Minibinder substitutions against a Mesorhizobium partition protein

The target is a ParB/RepB/Spo0J family partition protein from Mesorhizobium.

Target sequence: MLEASLIENIARLDPDEVSQWETFSRLIKQGRTVPDIAATFGITELAVKRILALGDLLPKLREAYRRDEIDAETARHLTMASKAQQQDWLALLADPEQYPPRGFQLKQWLFGGSRFPPRWRSFQSRITPV

Starting binder sequence: SFLEFAKENPENATLEEFTNYVRQMPEEEFEQFMDVMRLLPKPDEKEDMSIEEMLEIVRKTYKEDYGLSDEDTEILVEFFKNLFEQYNQ

Folding the sequences together gives this model.
Amino acid sequence: MLEASLIENIARLDPDEVSQWETFSRLIKQGRTVPDIAATFGITELAVKRILALGDLLPKLREAYRRDEIDAETARHLTMASKAQQQDWLALLADPEQYPPRGFQLKQWLFGGSRFPPRWRSFQSRITPV
Amino acid sequence: SFLEFAKENPENATLEEFTNYVRQMPEEEFEQFMDVMRLLPKPDEKEDMSIEEMLEIVRKTYKEDYGLSDEDTEILVEFFKNLFEQYNQ
Repeated sequence: MLEASLIENIARLDPDEVSQWETFSRLIKQGRTVPDIAATFGITELAVKRILALGDLLPKLREAYRRDEIDAETARHLTMASKAQQQDWLALLADPEQYPPRGFQLKQWLFGGSRFPPRWRSFQSRITPV
Repeated sequence: SFLEFAKENPENATLEEFTNYVRQMPEEEFEQFMDVMRLLPKPDEKEDMSIEEMLEIVRKTYKEDYGLSDEDTEILVEFFKNLFEQYNQ
């Protein structure tokens, strides 16, 4: 039988993923490793890495995610976008005559038509609204 | 599946063909692809990373994080190698 003390030594995760990101980011700065954080919170290393990826969001996008103004799938996809693309997305959100793509529509916006995969393009300045 | 796409298109897939597959990629495979892409230089960054360094990231992620066999991992590594070479031309 596992000792109750082992179960009680697992740290509690904040229910808010942005708060988790703040916690994990602080631990990384203190020299902790991804495996150690994963063991401490009882989650996978991939789950830790996915939370840490929220650091790729512009602060305004990350705070919008904290406030549930954008959903998890949209936030995950935006972590793939360059900062310039994230700013373009925010501009669409701010325009009362526009509706920015979300979820699967965002994947098409990032990867569709005349747009190349964001991570290997050498000319992001070519992204122009239609 | 992505492994099947890579087996059928090891040297002939264009960037456009791969982009079309990414749009239709099942979400679980897309999440794996996103993990790989998060570790590569972003388009608006000035970081210079060699193709060999990028391929090692691909290999490590699929093998160590997602547990693909050595054989399947190398199929994907070769696929990415061919794509990166097309992109840098």

All structures and binding outcomes here are computed predictions, not measurements.

The first variant combines F18Y and V22Y in binder helix 2 with E27A and D35N in helix 3. F18 and V22 rest against target W120 and F111, while E27 and D35 form salt bridges with target R76 and R50. It greatly underperforms the starting design in silico. No reliable pose emerges, so the cause is unclear.

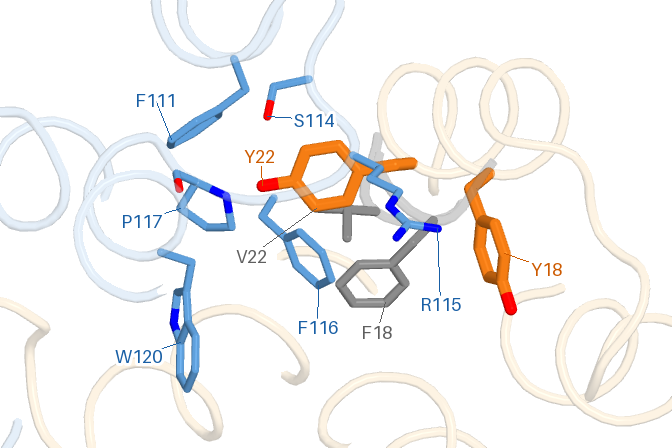
V22Y and F18Y near target F111 and W120, with old side chains gray, new ones orange and target residues blue. Here and below, any dashes link polar atoms that lie close in one sampled model; the description keeps to bonds found in a majority of the models.

D35N alone swaps the acid paired with target R50 for a similarly sized amide. This is computed to be strongly unfavorable. The binder cannot be placed with confidence, but the result suggests that the negative charge matters beside this arginine.

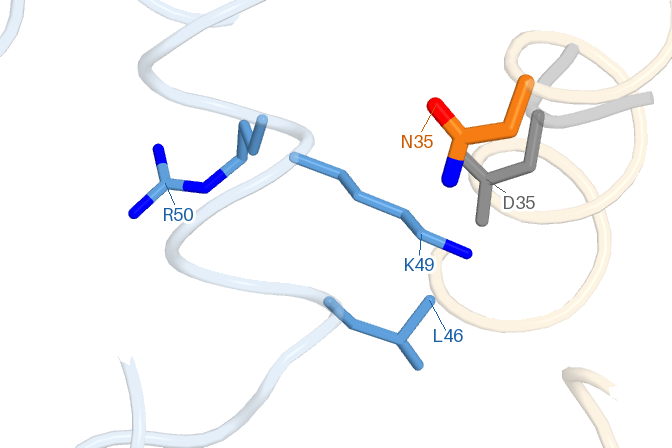
D35N near target L46, K49 and R50.

R23N, M25P and E27Q span the turn between helices 2 and 3. R23 lies against target Q108, F111 and G112, the M25 backbone hydrogen-bonds to target K107, and E27 sits by target E73 and R76. The variant underperforms in silico, with an uncertain pose. Proline may distort the turn, though its effect is not isolated.

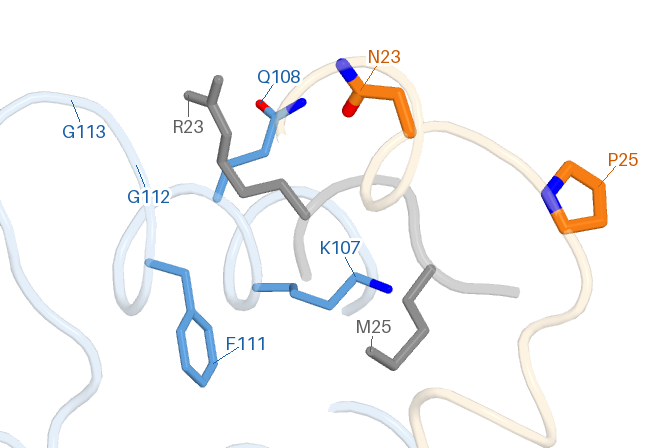
R23N and M25P overlaid on the earlier pose, near target K107, Q108 and F111.

In helix 3, F33I, M37Q and R38W replace residues touching target F111, M80 and R119, and A53 and T79, respectively. The set is computed to be unfavorable, and there is no dependable pose to explain why.

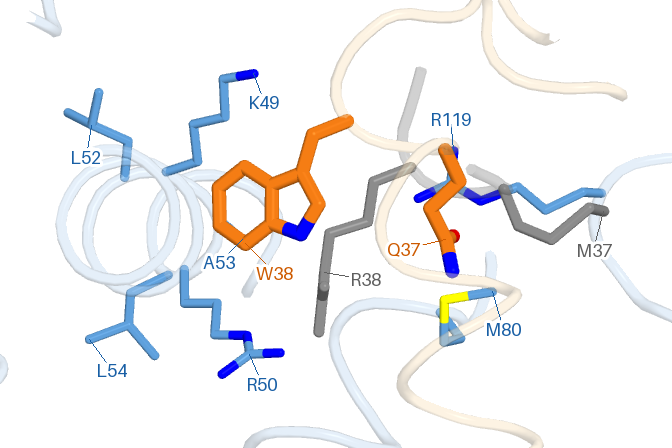
R38W and M37Q overlaid on the earlier pose, near target A53, M80 and R119.

L15A trims a contact with target W120, while M34F and M37F put rings in place of the methionines around target M80. In silico, this variant underperforms. Its placement is unresolved, but rigid rings may fit less well than flexible methionines.

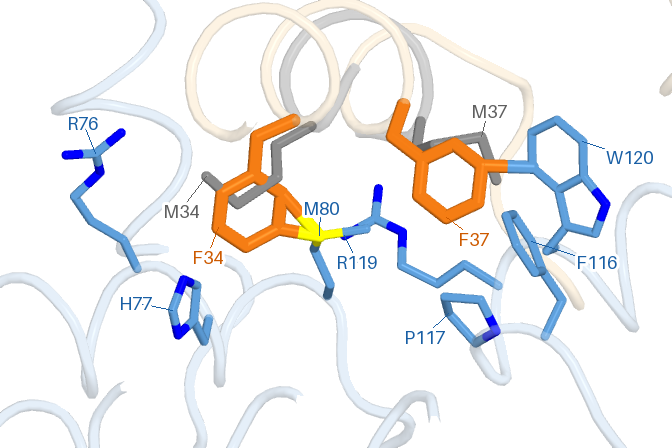
M37F and M34F near target H77, M80 and R119.

V22W enlarges a residue on target F111, alongside P41D and K42Y in the loop after helix 3. P41 grazes target R119, and K42 pairs with target D56. The combination is computed to be unfavorable and yields no trustworthy pose. Crowding or loss of the salt bridge could contribute.

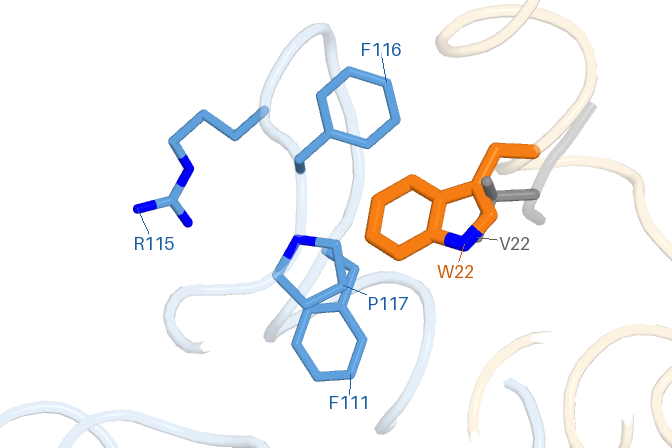
V22W near target F111 and F116.

E27K reverses a charge beside target E73 and R76, and F30I removes a ring from target H77, K107 and F111. They come with F84N and Y87G at helix 5 positions lacking steady target contact. The variant underperforms badly in silico, leaving the starting design as the current lead. Its pose is uncertain, though losing three aromatics might harm both interface and fold.

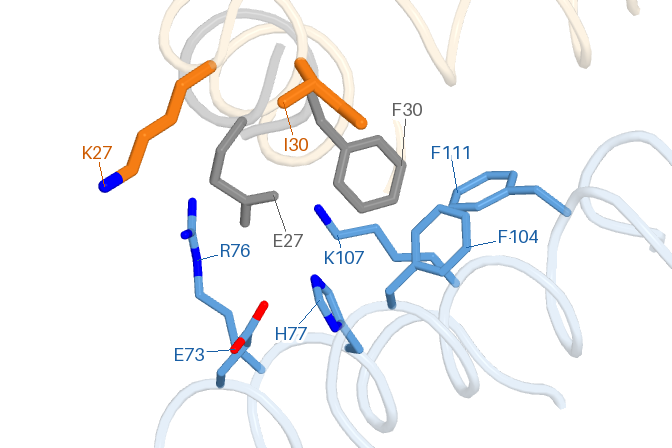
F30I and E27K near target E73, H77, K107 and F111.

R38V shortens a helix 3 residue that touches target A53 and hydrogen-bonds to target T79. It outperforms the starting design by a wide margin in silico and becomes the current lead. V38 keeps the A53 contact, binder M34 and D35 gain packing and a salt bridge with target R76, and the V22 backbone bonds to target K107. Removing a long cation near target R50 and R76 probably lets the helix settle better.

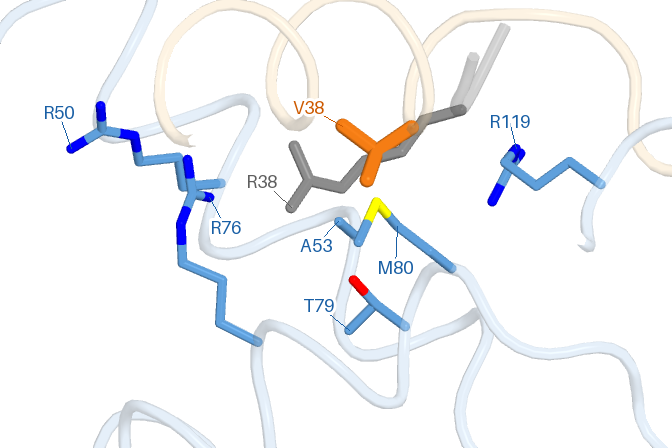
R38V near target R50, A53, R76 and T79.

Next come L15M, R23M, D35V and P43L. In the current lead, L15 touches target F116, R23 hydrogen-bonds to target Q108 and F111, D35 bridges target R50 and R76, and P43 meets target R119. The set is computed to be highly unfavorable, without a reliable pose. As with D35N, losing the acid is a plausible cause.

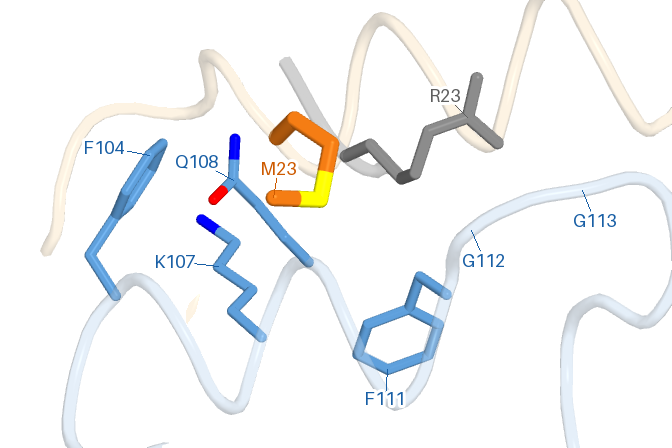
R23M near target K107, Q108 and F111.

L15E and M34K put charges where L15 touches target F116 and M34 lies against target R76, H77 and M80, while K42A removes the partner of target D56. This variant greatly underperforms in silico. E15 pairs with target R121 and the A42 backbone bonds to target R126, but K34 sits close to target R76. That repulsion and the lost D56 bridge likely outweigh the gains.

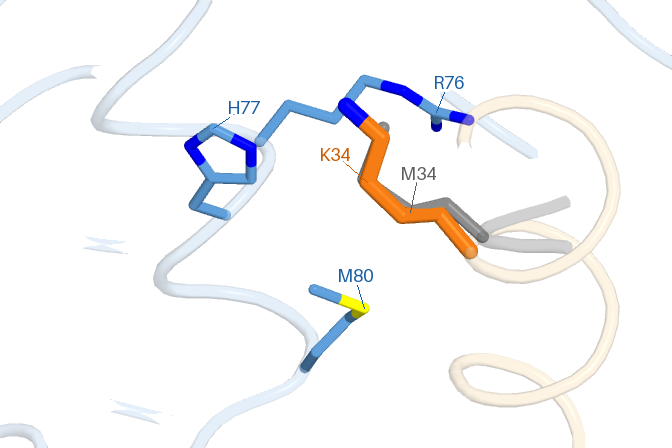
M34K near target R76, H77 and M80.

R23K, D35E and Y87F are conservative changes at contacts with target Q108 and F111, R50 and R76, and W120, respectively. With them, K42D reverses the charge facing target D56. The computed effect is strongly unfavorable. No clear pose results, although repulsion between the two acids is a reasonable suspect.

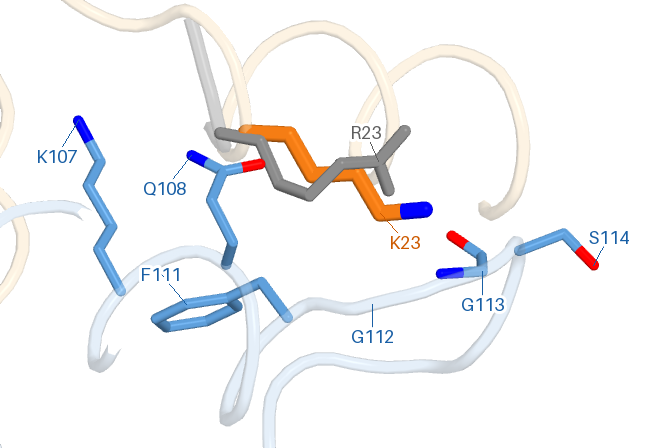
R23K overlaid on the earlier pose, near target Q108 and F111.

F30I alone replaces the helix 3 ring lying among target H77, M80, K107 and F111. In silico it underperforms by a large margin. I30 retains only the K107 contact, and binder V22 and M25 lose their backbone hydrogen bonds to that lysine. The ring apparently fills this site and positions the neighboring turn.

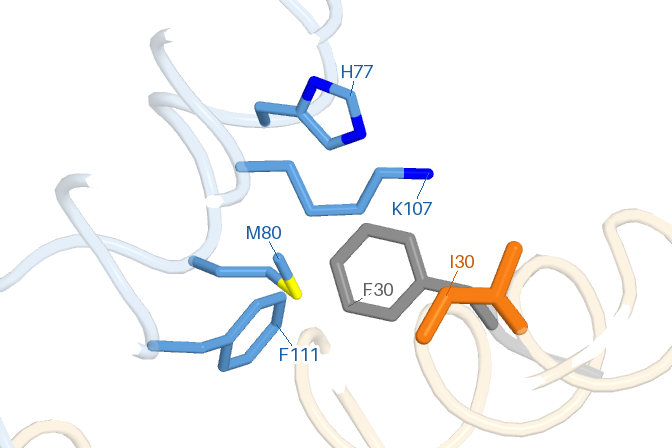
F30I near target H77, M80, K107 and F111.

Another variant carries E8K, T19R, E27R and Y66H. E8 in helix 1 has no steady target contact, T19 touches target F111, E27 lies near target E73, and Y66 in helix 4 contacts target L46 and R50. The set is computed to be favorable, and all four substitutions join R38V in the current lead. R27 turns a like-charge approach into a salt bridge with E73, while R19 adds packing on target F116 and a hydrogen bond to the target G113 backbone. These gains probably offset the looser contact of H66, though none is tested separately.

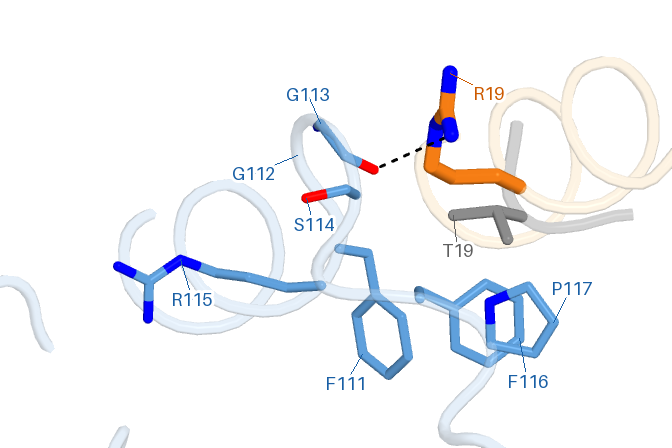
T19R near target F111, G113 and F116.

V22I adds a methyl group against target F111, while F33L and L39S change helix 3 residues that only brush target F111 and K49. The variant outperforms the current lead in silico, and all three are carried forward. The pose shifts: I22 and L33 reach target W120, S39 meets K49, and binder L15 and F18 gain target F123. Helix 5 leaves W120, and binder D65 loses its bridge to K49. A better fit around the target's aromatic residues may explain the net gain.

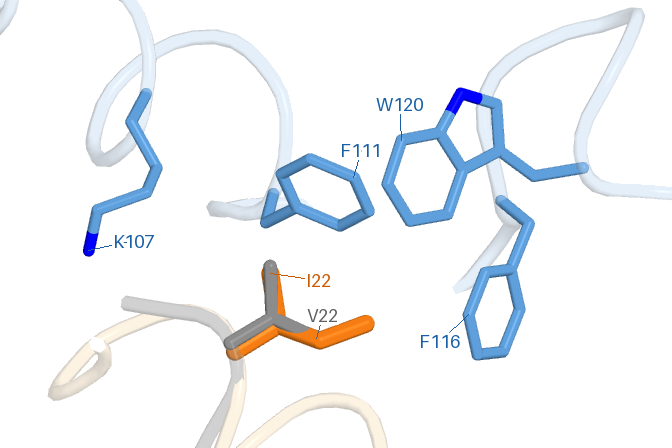
V22I near target K107, F111 and W120.

L33I moves the branch point of a side chain resting on target W120. It is computed to be about neutral and is not kept. I33 holds the same contact, suggesting that either aliphatic shape serves.

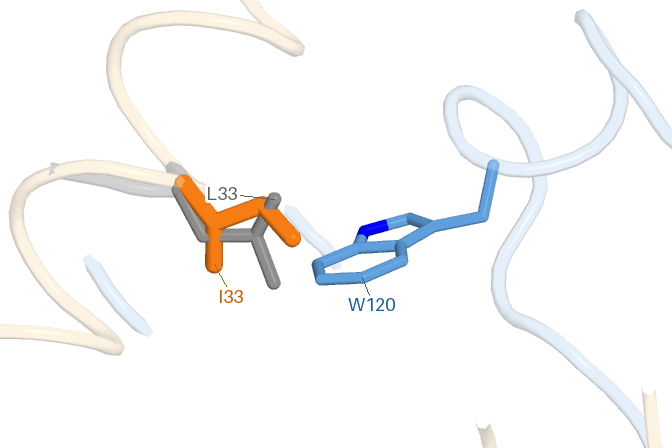
L33I beside target W120.

I22L and M25Q alter residues whose backbones bond to target K107. They accompany R27W, at the salt bridge with target E73, and M34L, against target R76, H77 and M80. Together they underperform heavily in silico. The backbone bonds and position 34 contacts persist, and W27 spreads over target E73, H77, G103, L106 and K107. The salt bridge is gone, however, and binder F30 loses target F104, so the extra packing may be a poor trade.

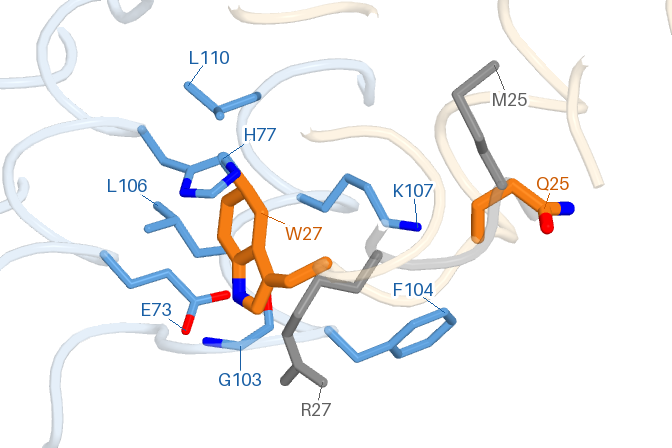
R27W and M25Q near target E73, H77, G103 and K107.

R19E and R23M replace arginines that flank target F111 and hydrogen-bond to target G113, K107 and Q108. V38I adds bulk at target A53, and K42S shortens the partner of target D56. The result is computed to be unfavorable. In a shifted pose, E19 pairs with target R121, M23 packs without hydrogen bonds, and S42 scarcely reaches D56. The lost polar contacts likely contribute.

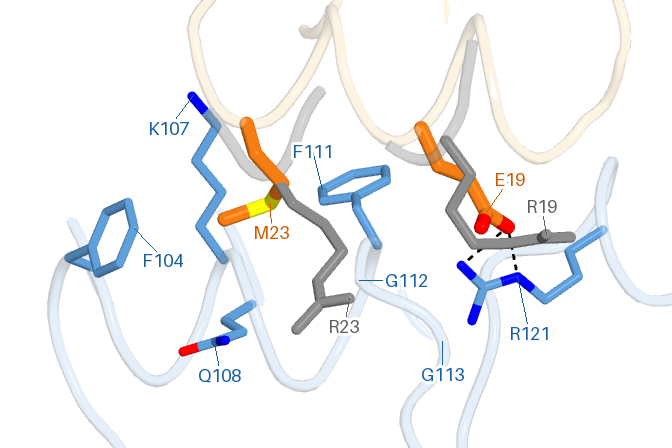
R23M and R19E near target Q108, F111 and R121.

L15Y, F80M and F84I change three residues around target F123, with L15 also touching target F116 and Q124. The variant roughly matches the current lead in silico and is not adopted. Y15 lies against target Q124, S125 and P129, while M80 and I84 keep F123, so this edge seems to tolerate varied hydrophobic shapes.

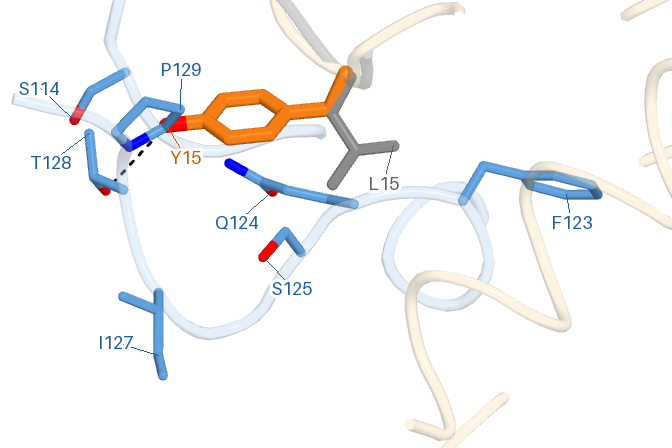
L15Y near target F123, Q124, S125 and P129.

The best design overall carries E8K, T19R, V22I, E27R, F33L, R38V, L39S and Y66H. It far outperforms the starting design in silico and has a confidently predicted interface.

Final binder sequence: SFLEFAKKNPENATLEEFRNYIRQMPREEFEQLMDVMVSLPKPDEKEDMSIEEMLEIVRKTYKEDHGLSDEDTEILVEFFKNLFEQYNQ

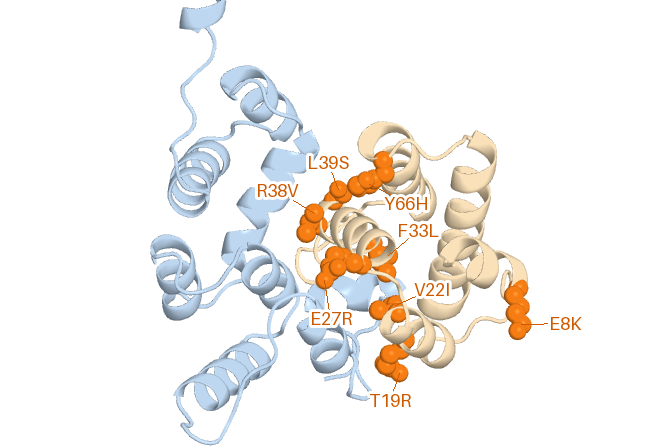
The final complex, with the target pale blue, the binder pale orange and substituted side chains as orange spheres.

The predictions favor a hydrophobic center bordered by matched charges. Single substitutions give the clearest support to three binder features: an aromatic ring at 30 against target H77, K107 and F111, an acid at 35 facing target R50 and R76, and a compact, uncharged residue at 38 on target A53. Leucine and isoleucine both suit position 33 on target W120.

Combined variants more tentatively favor arginines at binder positions 19 and 23 around target F111, arginine at 27 for target E73, and lysine at 42 for target D56. Binder I22, M34 and M37 supply nonpolar packing, while positions 15, 80 and 84 allow some variety. The predictions argue against neutralizing position 35, shrinking 30, placing positive charge at 34 or 38, or giving up the salt bridges at 27 and 42.